Biochemist: The target is a KTSC domain-containing protein from Pedobacter, possibly just one domain of it: MKTRLLNTRNKIVTPSSGTTNHVDYAEHKQVLEIAYTGGKTYHYYNVDLNVWNEYRTEVLNGGSSGVFVNTRIKPVYHNYEQIY

The starting binder is a nanobody, numbered sequentially along its chain: DVQLVESGGGLVQAGGSLRLSCAASGFTFDYSLMYWGRQAPGKGREWVSGILIKSGRTAYASSVKGRFTISRDNAKNTLYLQMNNLKPEDTALYYCVKAELEGEDDEGPGPSDMYWGQGTQVTVSS

Predicted starting complex, target first:
Amino acid sequence: MKTRLLNTRNKIVTPSSGTTNHVDYAEHKQVLEIAYTGGKTYHYYNVDLNVWNEYRTEVLNGGSSGVFVNTRIKPVYHNYEQIY
Amino acid sequence: DVQLVESGGGLVQAGGSLRLSCAASGFTFDYSLMYWGRQAPGKGREWVSGILIKSGRTAYASSVKGRFTISRDNAKNTLYLQMNNLKPEDTALYYCVKAELEGEDDEGPGPSDMYWGQGTQVTVSS
């Protein structure tokens, strides 16, 4: 049972991505969830809502989830936890 | 040694265009993840746009999407940023960054190393 997943209304499945299976965001907690295609899932803490809105817009409008996470998220958000 | 050298900056009137270049050496360009950042005077660094060099897949900051286009020329080991419809708020030192990733499917939570260029100044007059 994967009880640590955020499972919010913000969740976006990304089946065409070579990098992520889904992304999700808990607005009140400011936690970004990334499920990587290799099977590991991370929570990134203290991610501002405006960054999530930017990510969501890119993913929904044809931008690359992999480029976004690897250039916008990982270089900036160093407070994270592997949940799976 | 990784080297990143930006060029193409300058003074331009609002509404104008510039094309920035980042000449890269010292690493395998084709398997790289690269991006442009900028820093306005007295402000923090701002991400602009990134690209997976091999696939050409991209992402853009909302402030520049539709106006800026990131691209590359693999034969010249050069990253580009085409900037159209420039605004005074685009005034900044623009720099390219190479992230240390092995392949397109990096599963780690963060990059191992980041390599930075020295930057090229863009000044947009009103």

How does it sit?

Structural biologist: All structures and binding changes here are computed by prediction, not measured in the lab. The nanobody's Leu33, Tyr35, Trp47 and Ala59 cover a helical target patch of Val67, Phe68, Asn70, Thr71 and Arg72. CDR2 meets target Ser64, framework Lys65 forms a salt bridge with target Glu58, and CDR3 reaches target Lys74, Pro75 and several strand tyrosines.

Biochemist: Characterise the effect of the nanobody mutations Glu107→His and Pro109→Ile.

Structural biologist: Predicted binding suffers badly, with no reliable pose. In CDR3, Glu107 hydrogen-bonds to the backbone of target Gly38, and Pro109 rests against target Tyr42 and Tyr80. Branched isoleucine may fit those rings poorly, but either mutation could be responsible.

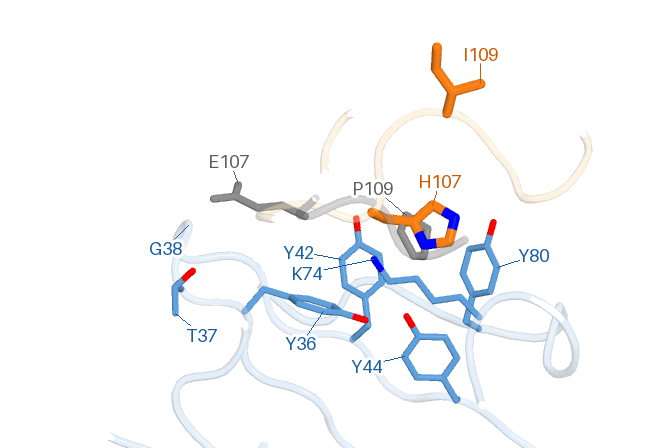
Glu107→His and Pro109→Ile overlaid on the earlier pose near target Gly38, Tyr42 and Tyr80, with old side chains gray, new ones orange and target residues blue. Dashes in these pictures mark polar contacts in a single prediction; the text counts only contacts that most of the models share.

Biochemist: Would Arg57→Ala with Pro109→Tyr bind any differently?

Structural biologist: Yes, far more weakly by prediction, and its placement is uncertain. Alanine removes most of the CDR2 side chain lying against target Ser64, while tyrosine may crowd Pro109's aromatic neighbours.

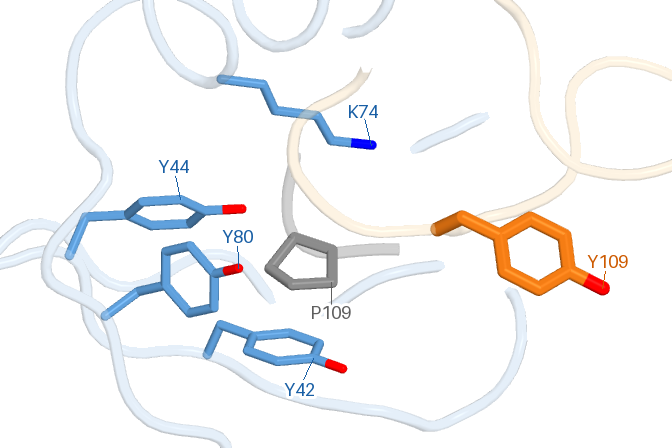
Pro109→Tyr overlaid on the earlier pose near target Tyr42 and Tyr80.

Biochemist: Should Ile51→Phe and Ala59→Arg go into affinity maturation?

Structural biologist: No, they seem to undermine modelled binding severely, leaving no credible pose. In CDR2, Ile51 only grazes target Val67, while Ala59 nestles against Val67 and Phe68. A long, charged arginine plausibly cannot fit that hydrophobic spot.

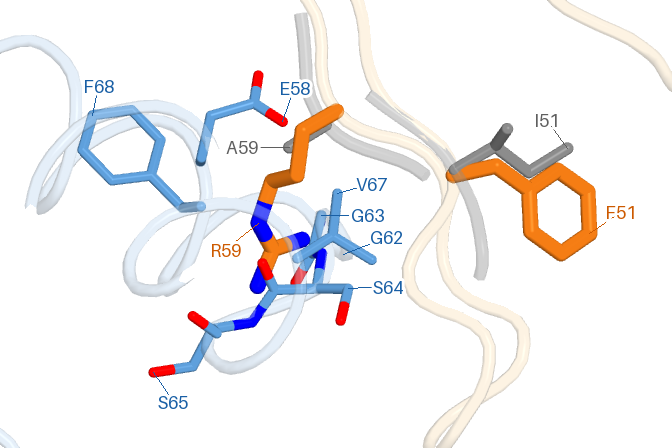
Ile51→Phe and Ala59→Arg overlaid on the earlier pose near target Val67 and Phe68.

Biochemist: Tell me whether Asp106→Pro with Glu107→Asn affects binding.

Structural biologist: It seems to: predicted binding weakens sharply, without a dependable pose. Asp106 has a backbone-mediated hydrogen bond with target Lys74, beside Glu107's bond to target Gly38. Proline restricts the backbone and might distort this stretch.

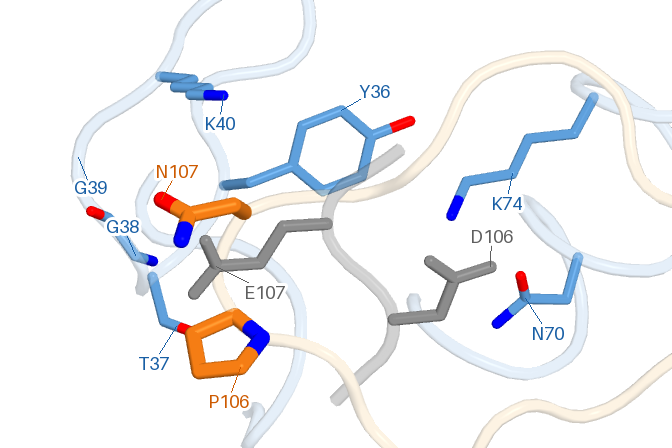
Asp106→Pro and Glu107→Asn near target Gly38 and Lys74.

Biochemist: Should I prioritize Ser112→Pro with Met114→Gln?

Structural biologist: Yes, predicted binding rises, making this the best design so far. Ser112 has no persistent contact, whereas proline there lies against target Lys74 and Pro75, as the nanobody's Pro111 gives up Lys74. Gln114 keeps methionine's contact with Pro75. The new ring may add packing and stiffen CDR3, though the mutations share the credit.

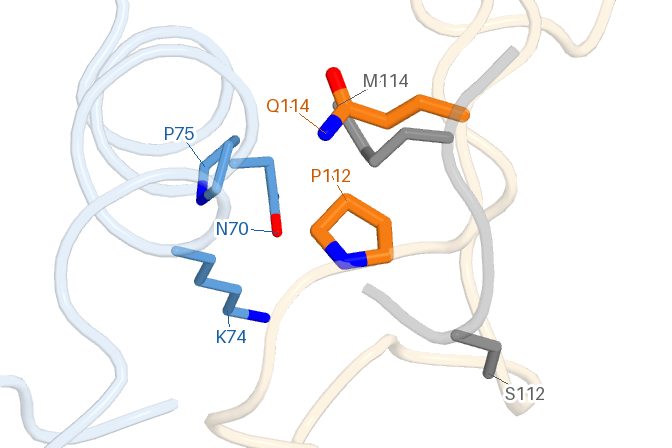
Ser112→Pro and Met114→Gln near target Lys74 and Pro75.

Biochemist: What would you expect Tyr35→Ser and Ile51→Leu to do to binding?

Structural biologist: Probably weaken it, by prediction. Serine scarcely reaches target Thr71, which the CDR1 tyrosine covers, and Leu51 remains marginal. Leu52 gains contact with target Val67, but Trp47 loses its hydrogen bond to Thr71, and both Trp47 and Ala59 lose target Phe68. Tyr35's bulk may support that whole patch.

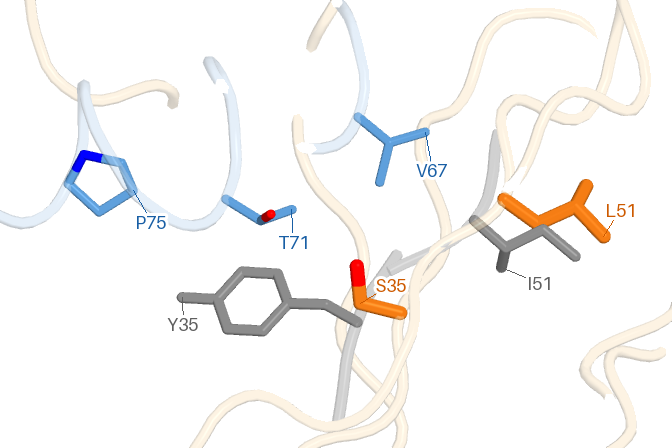
Tyr35→Ser and Ile51→Leu near target Val67 and Thr71.

Biochemist: How do Arg57→Met and Ala59→Lys affect binding?

Structural biologist: Predicted binding suffers greatly, and no pose is convincing. Arg57 now hydrogen-bonds to the backbone of target Gly63, which methionine's side chain cannot replicate. Lysine again puts length and charge beside target Val67 and Phe68.

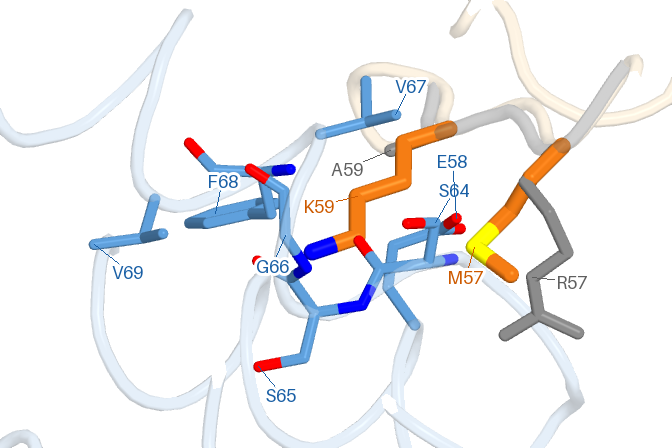
Arg57→Met and Ala59→Lys overlaid on the earlier pose near target Ser64, Val67 and Phe68.

Biochemist: Would Tyr35→Arg with Ala59→Tyr differ from the best design so far?

Structural biologist: Yes, it is predicted to bind much more weakly, with no settled placement. Arginine replaces the ring on target Thr71 with a charge. Tyrosine at 59 is uncharged, so size may be the shared problem there, although each replacement comes with another mutation.

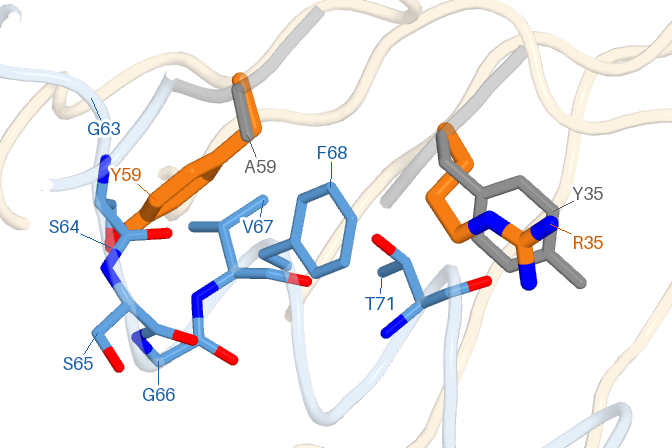
Tyr35→Arg and Ala59→Tyr overlaid on the earlier pose near target Val67, Phe68 and Thr71.

Biochemist: Do Thr58→Lys and Gln114→Asp belong in a maturation round?

Structural biologist: No, they seem to undermine computed binding heavily, and the pose is unresolved. Thr58 pairs backbone to backbone with target Ser64, which lysine could in principle preserve. Aspartate shortens and charges the side chain against target Pro75, perhaps a poor match for that nonpolar ring.

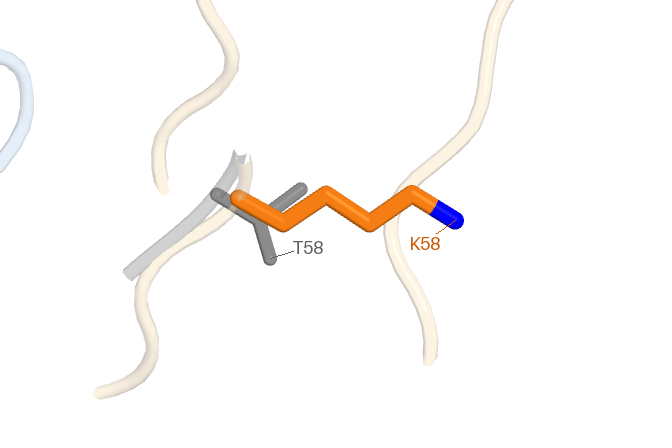
Thr58→Lys overlaid on the earlier pose, with no target residue close enough to draw.

Biochemist: Does Leu33→Phe with Thr58→Lys affect binding?

Structural biologist: It appears to: predicted binding drops steeply, with no trustworthy pose. CDR1's Leu33 fits among target Val67, Asn70 and Thr71, where phenylalanine may be too large. Lys58 recurs, though, and could be the cause.

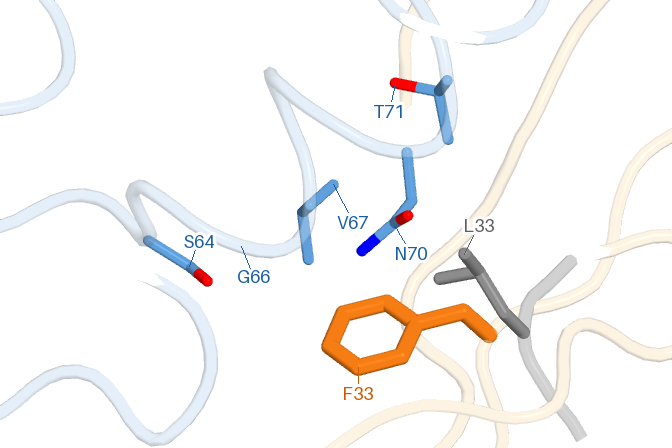
Leu33→Phe near target Val67, Asn70 and Thr71.

Biochemist: Is Glu107→Tyr with Gly108→Gln a priority?

Structural biologist: Yes, modelled binding rises, and both carry forward. Tyr107 still touches target Gly38 but loses glutamate's contact with Lys40 and its hydrogen bonds to the Gly38 and Gly39 backbone. Gln108 retains the backbone-mediated bond with target Lys74. These contacts don't explain the gain; replacing flexible glycine might steady the loop.

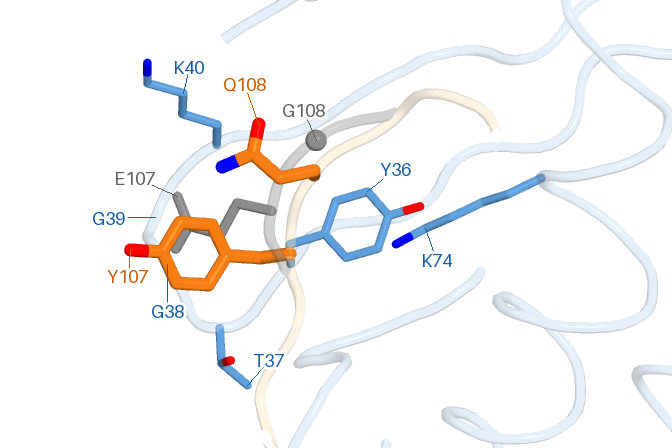
Glu107→Tyr and Gly108→Gln near target Gly38, Lys40 and Lys74.

Biochemist: What would you expect from Asp105→Tyr with Tyr107→Glu?

Structural biologist: Probably nothing: predicted binding is about level, so neither is kept. Tyr105 reaches target Gly18, where aspartate has no steady partner. Glu107 regains its bond to target Gly38 and touches Tyr36. Extra contacts at this edge need not help.

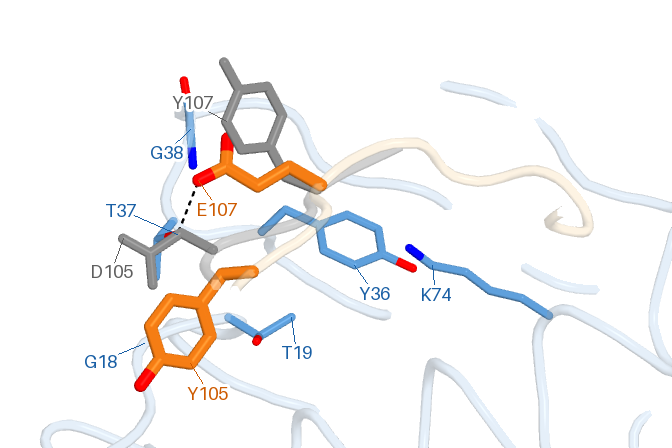
Asp105→Tyr and Tyr107→Glu near target Gly18, Tyr36 and Gly38.

Biochemist: Characterise Leu33→Ile with Gly50→Glu.

Structural biologist: Predicted binding suffers severely, and no clear pose emerges. Isoleucine reshapes Leu33's fit against the target helix. Gly50 in CDR2 just brushes target Val67, so glutamate may force bulk and charge into a tight hydrophobic space.

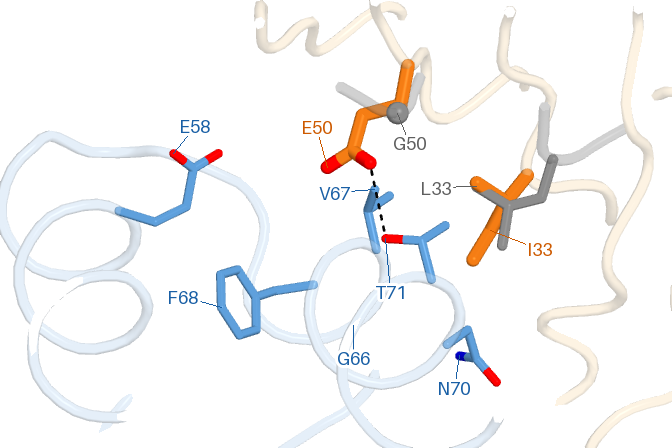
Leu33→Ile and Gly50→Glu near target Val67, Asn70 and Thr71.

Biochemist: Would Gly50→Leu with Asp106→Thr bind differently?

Structural biologist: Yes, far more weakly in the prediction, again without a reliable placement. Asp106 now only skims the target, including Asn70 and Lys74. Leucine suits Val67 chemically, so I suspect position 50 lacks room, although Thr106 isn't cleared.

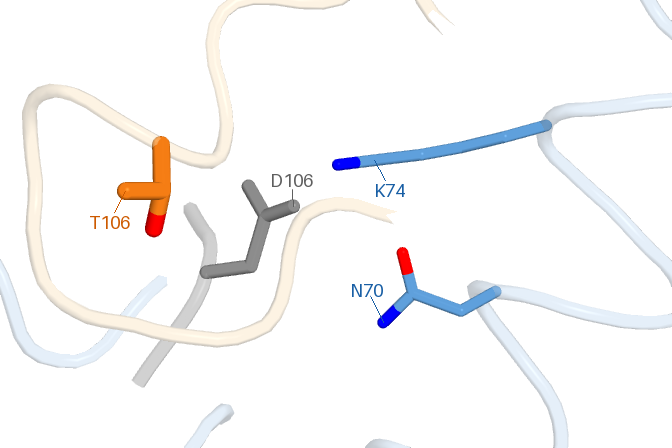
Asp106→Thr near target Asn70 and Lys74.

Biochemist: Should Tyr107→Asn and Gly110→Met go into maturation?

Structural biologist: Yes, they seem to boost predicted binding, giving a new best design so far. Asn107 has less contact with target Gly38 than tyrosine, and Met110, like glycine, only grazes target Lys74 and Tyr80. Contacts offer no explanation, though losing another glycine may restrain CDR3. Asn107's acceptance here casts suspicion on Pro106 in the earlier step.

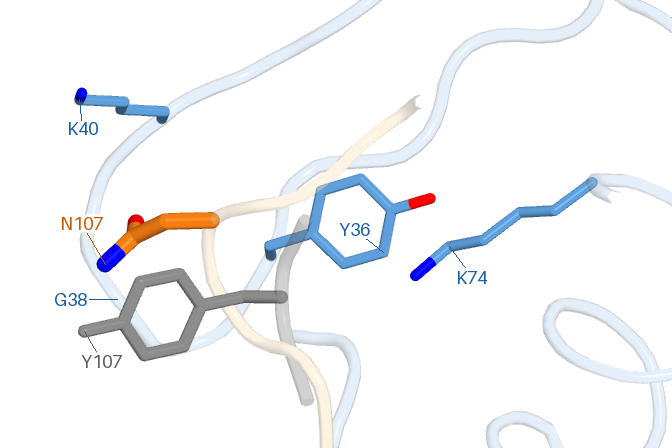
Tyr107→Asn near target Gly38 and Lys40.

Biochemist: Tell me whether Gly103→Asp with Pro109→Gly affects binding.

Structural biologist: It doesn't appear to in the prediction, and neither is kept. Position 103 still has no steady contact. Gly109 loses the packing on target Tyr42 and Tyr80 but preserves the backbone-mediated bond with Tyr44. Perhaps neighbours compensate: Pro111 reaches target Tyr80, while Gln108 touches target Tyr36 and bonds to Gly38's backbone.

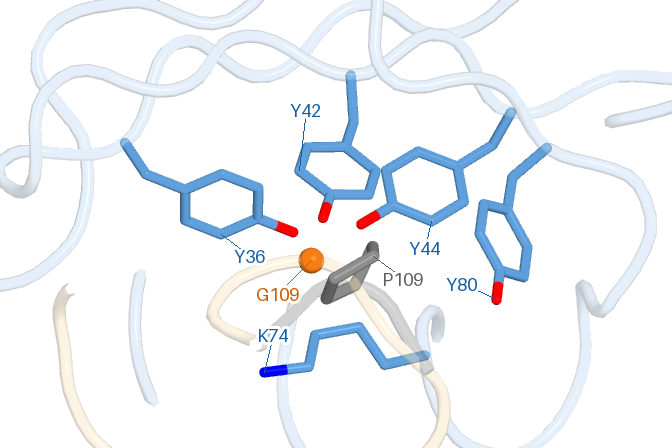
Pro109→Gly near target Tyr42, Tyr44 and Tyr80.

Biochemist: Should I prioritize Leu52→Asn with Pro109→Gly?

Structural biologist: No, predicted binding falls a long way. Gly109 again keeps its Tyr44 bond, with Pro111 reaching Tyr80. In CDR2, Asn52 presses on target Val67, which leucine only brushes, and Leu33 loses that valine. Since Gly109 is tolerated in the previous step, a polar residue disturbing this hydrophobic patch is the likelier cause.

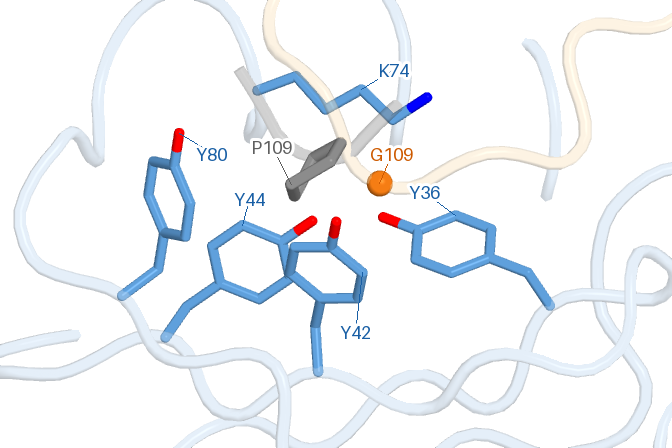
Pro109→Gly near target Tyr36, Tyr42 and Tyr80.

Biochemist: What might Arg57→Tyr and Thr58→Val do to binding?

Structural biologist: Probably weaken it greatly; the prediction finds no firm pose. Arg57 now bonds to the backbone of both target Gly62 and Gly63, which tyrosine is unlikely to match. Valine keeps Thr58's shape but removes its hydroxyl, beside the backbone pairing with target Ser64.

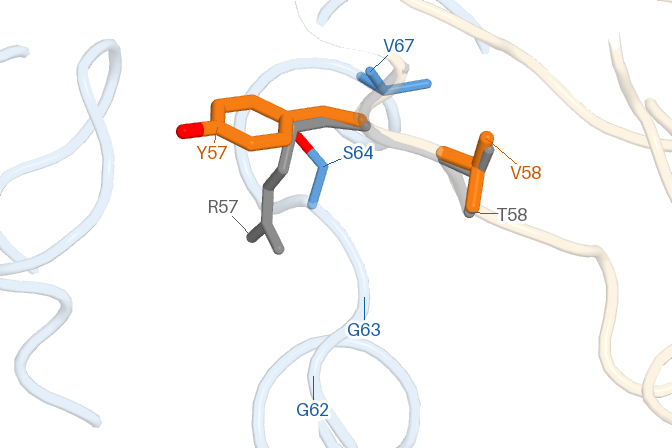
Arg57→Tyr and Thr58→Val near target Gly62, Gly63 and Ser64.

Biochemist: And the effect of Tyr35→Thr with Pro111→His?

Structural biologist: Predicted binding suffers badly. Threonine, like serine, hardly reaches target Thr71. His111 trades proline's contact with target His78 for packing on Lys74 and a hydrogen bond to Asn70. Asn107 gains contacts with target Gly38 and Lys40, but Arg57 loses its Gly63 bond. The additions may not make up for losing Tyr35's ring.

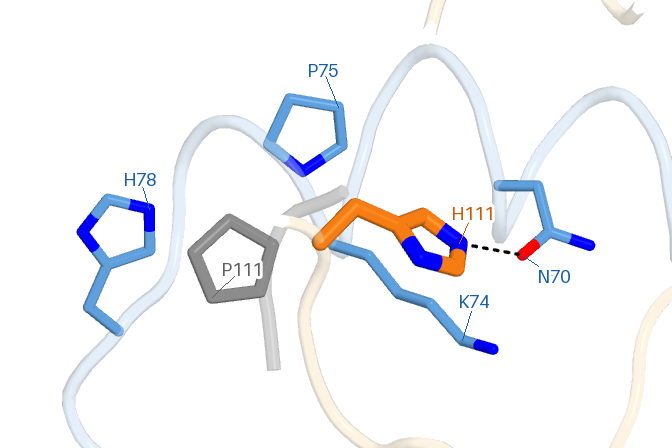
Tyr35→Thr and Pro111→His, with the view on position 111 near target Asn70, Lys74 and His78.

Biochemist: Which design is best overall?

Structural biologist: The one carrying Glu107→Asn, Gly108→Gln, Gly110→Met, Ser112→Pro and Met114→Gln, all in CDR3. It is predicted to bind far better than the start, with a confident interface: DVQLVESGGGLVQAGGSLRLSCAASGFTFDYSLMYWGRQAPGKGREWVSGILIKSGRTAYASSVKGRFTISRDNAKNTLYLQMNNLKPEDTALYYCVKAELEGEDDNQPMPPDQYWGQGTQVTVSS

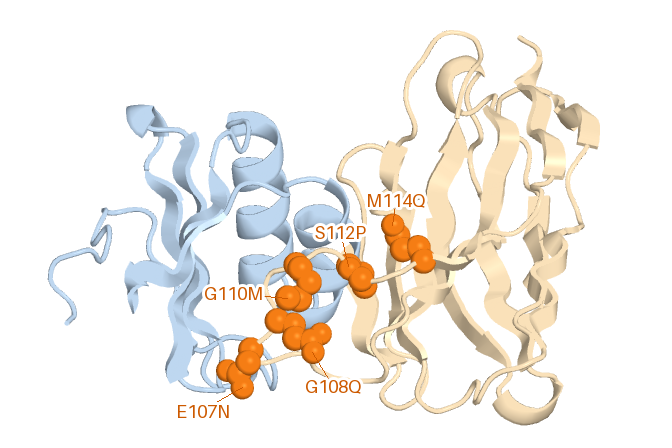
The final complex, with the target pale blue, the nanobody pale orange and side chains that differ from the start as orange spheres.

Biochemist: So what does this target want from a binder?

Structural biologist: With the caveat that every mutation is paired, the predictions favor preserving the cover over target Val67, Phe68 and Thr71: leucine at 33 and 52, aromatics at 35 and 47, and tiny Gly50 and Ala59. Around it, they favor Arg57 bonding to the target's Gly62–Gly63 backbone, Thr58 pairing with target Ser64, and Lys65 opposite target Glu58.

In CDR3, they favor Pro112 and Gln114 against target Pro75, non-glycine residues at 108 and 110, and a compact residue at 109 beside the target's tyrosines, while 107 tolerates variety. They disfavor enlarging 50, 59 or 109, shrinking 35, replacing Arg57, and bringing polar or charged groups onto the hydrophobic patch.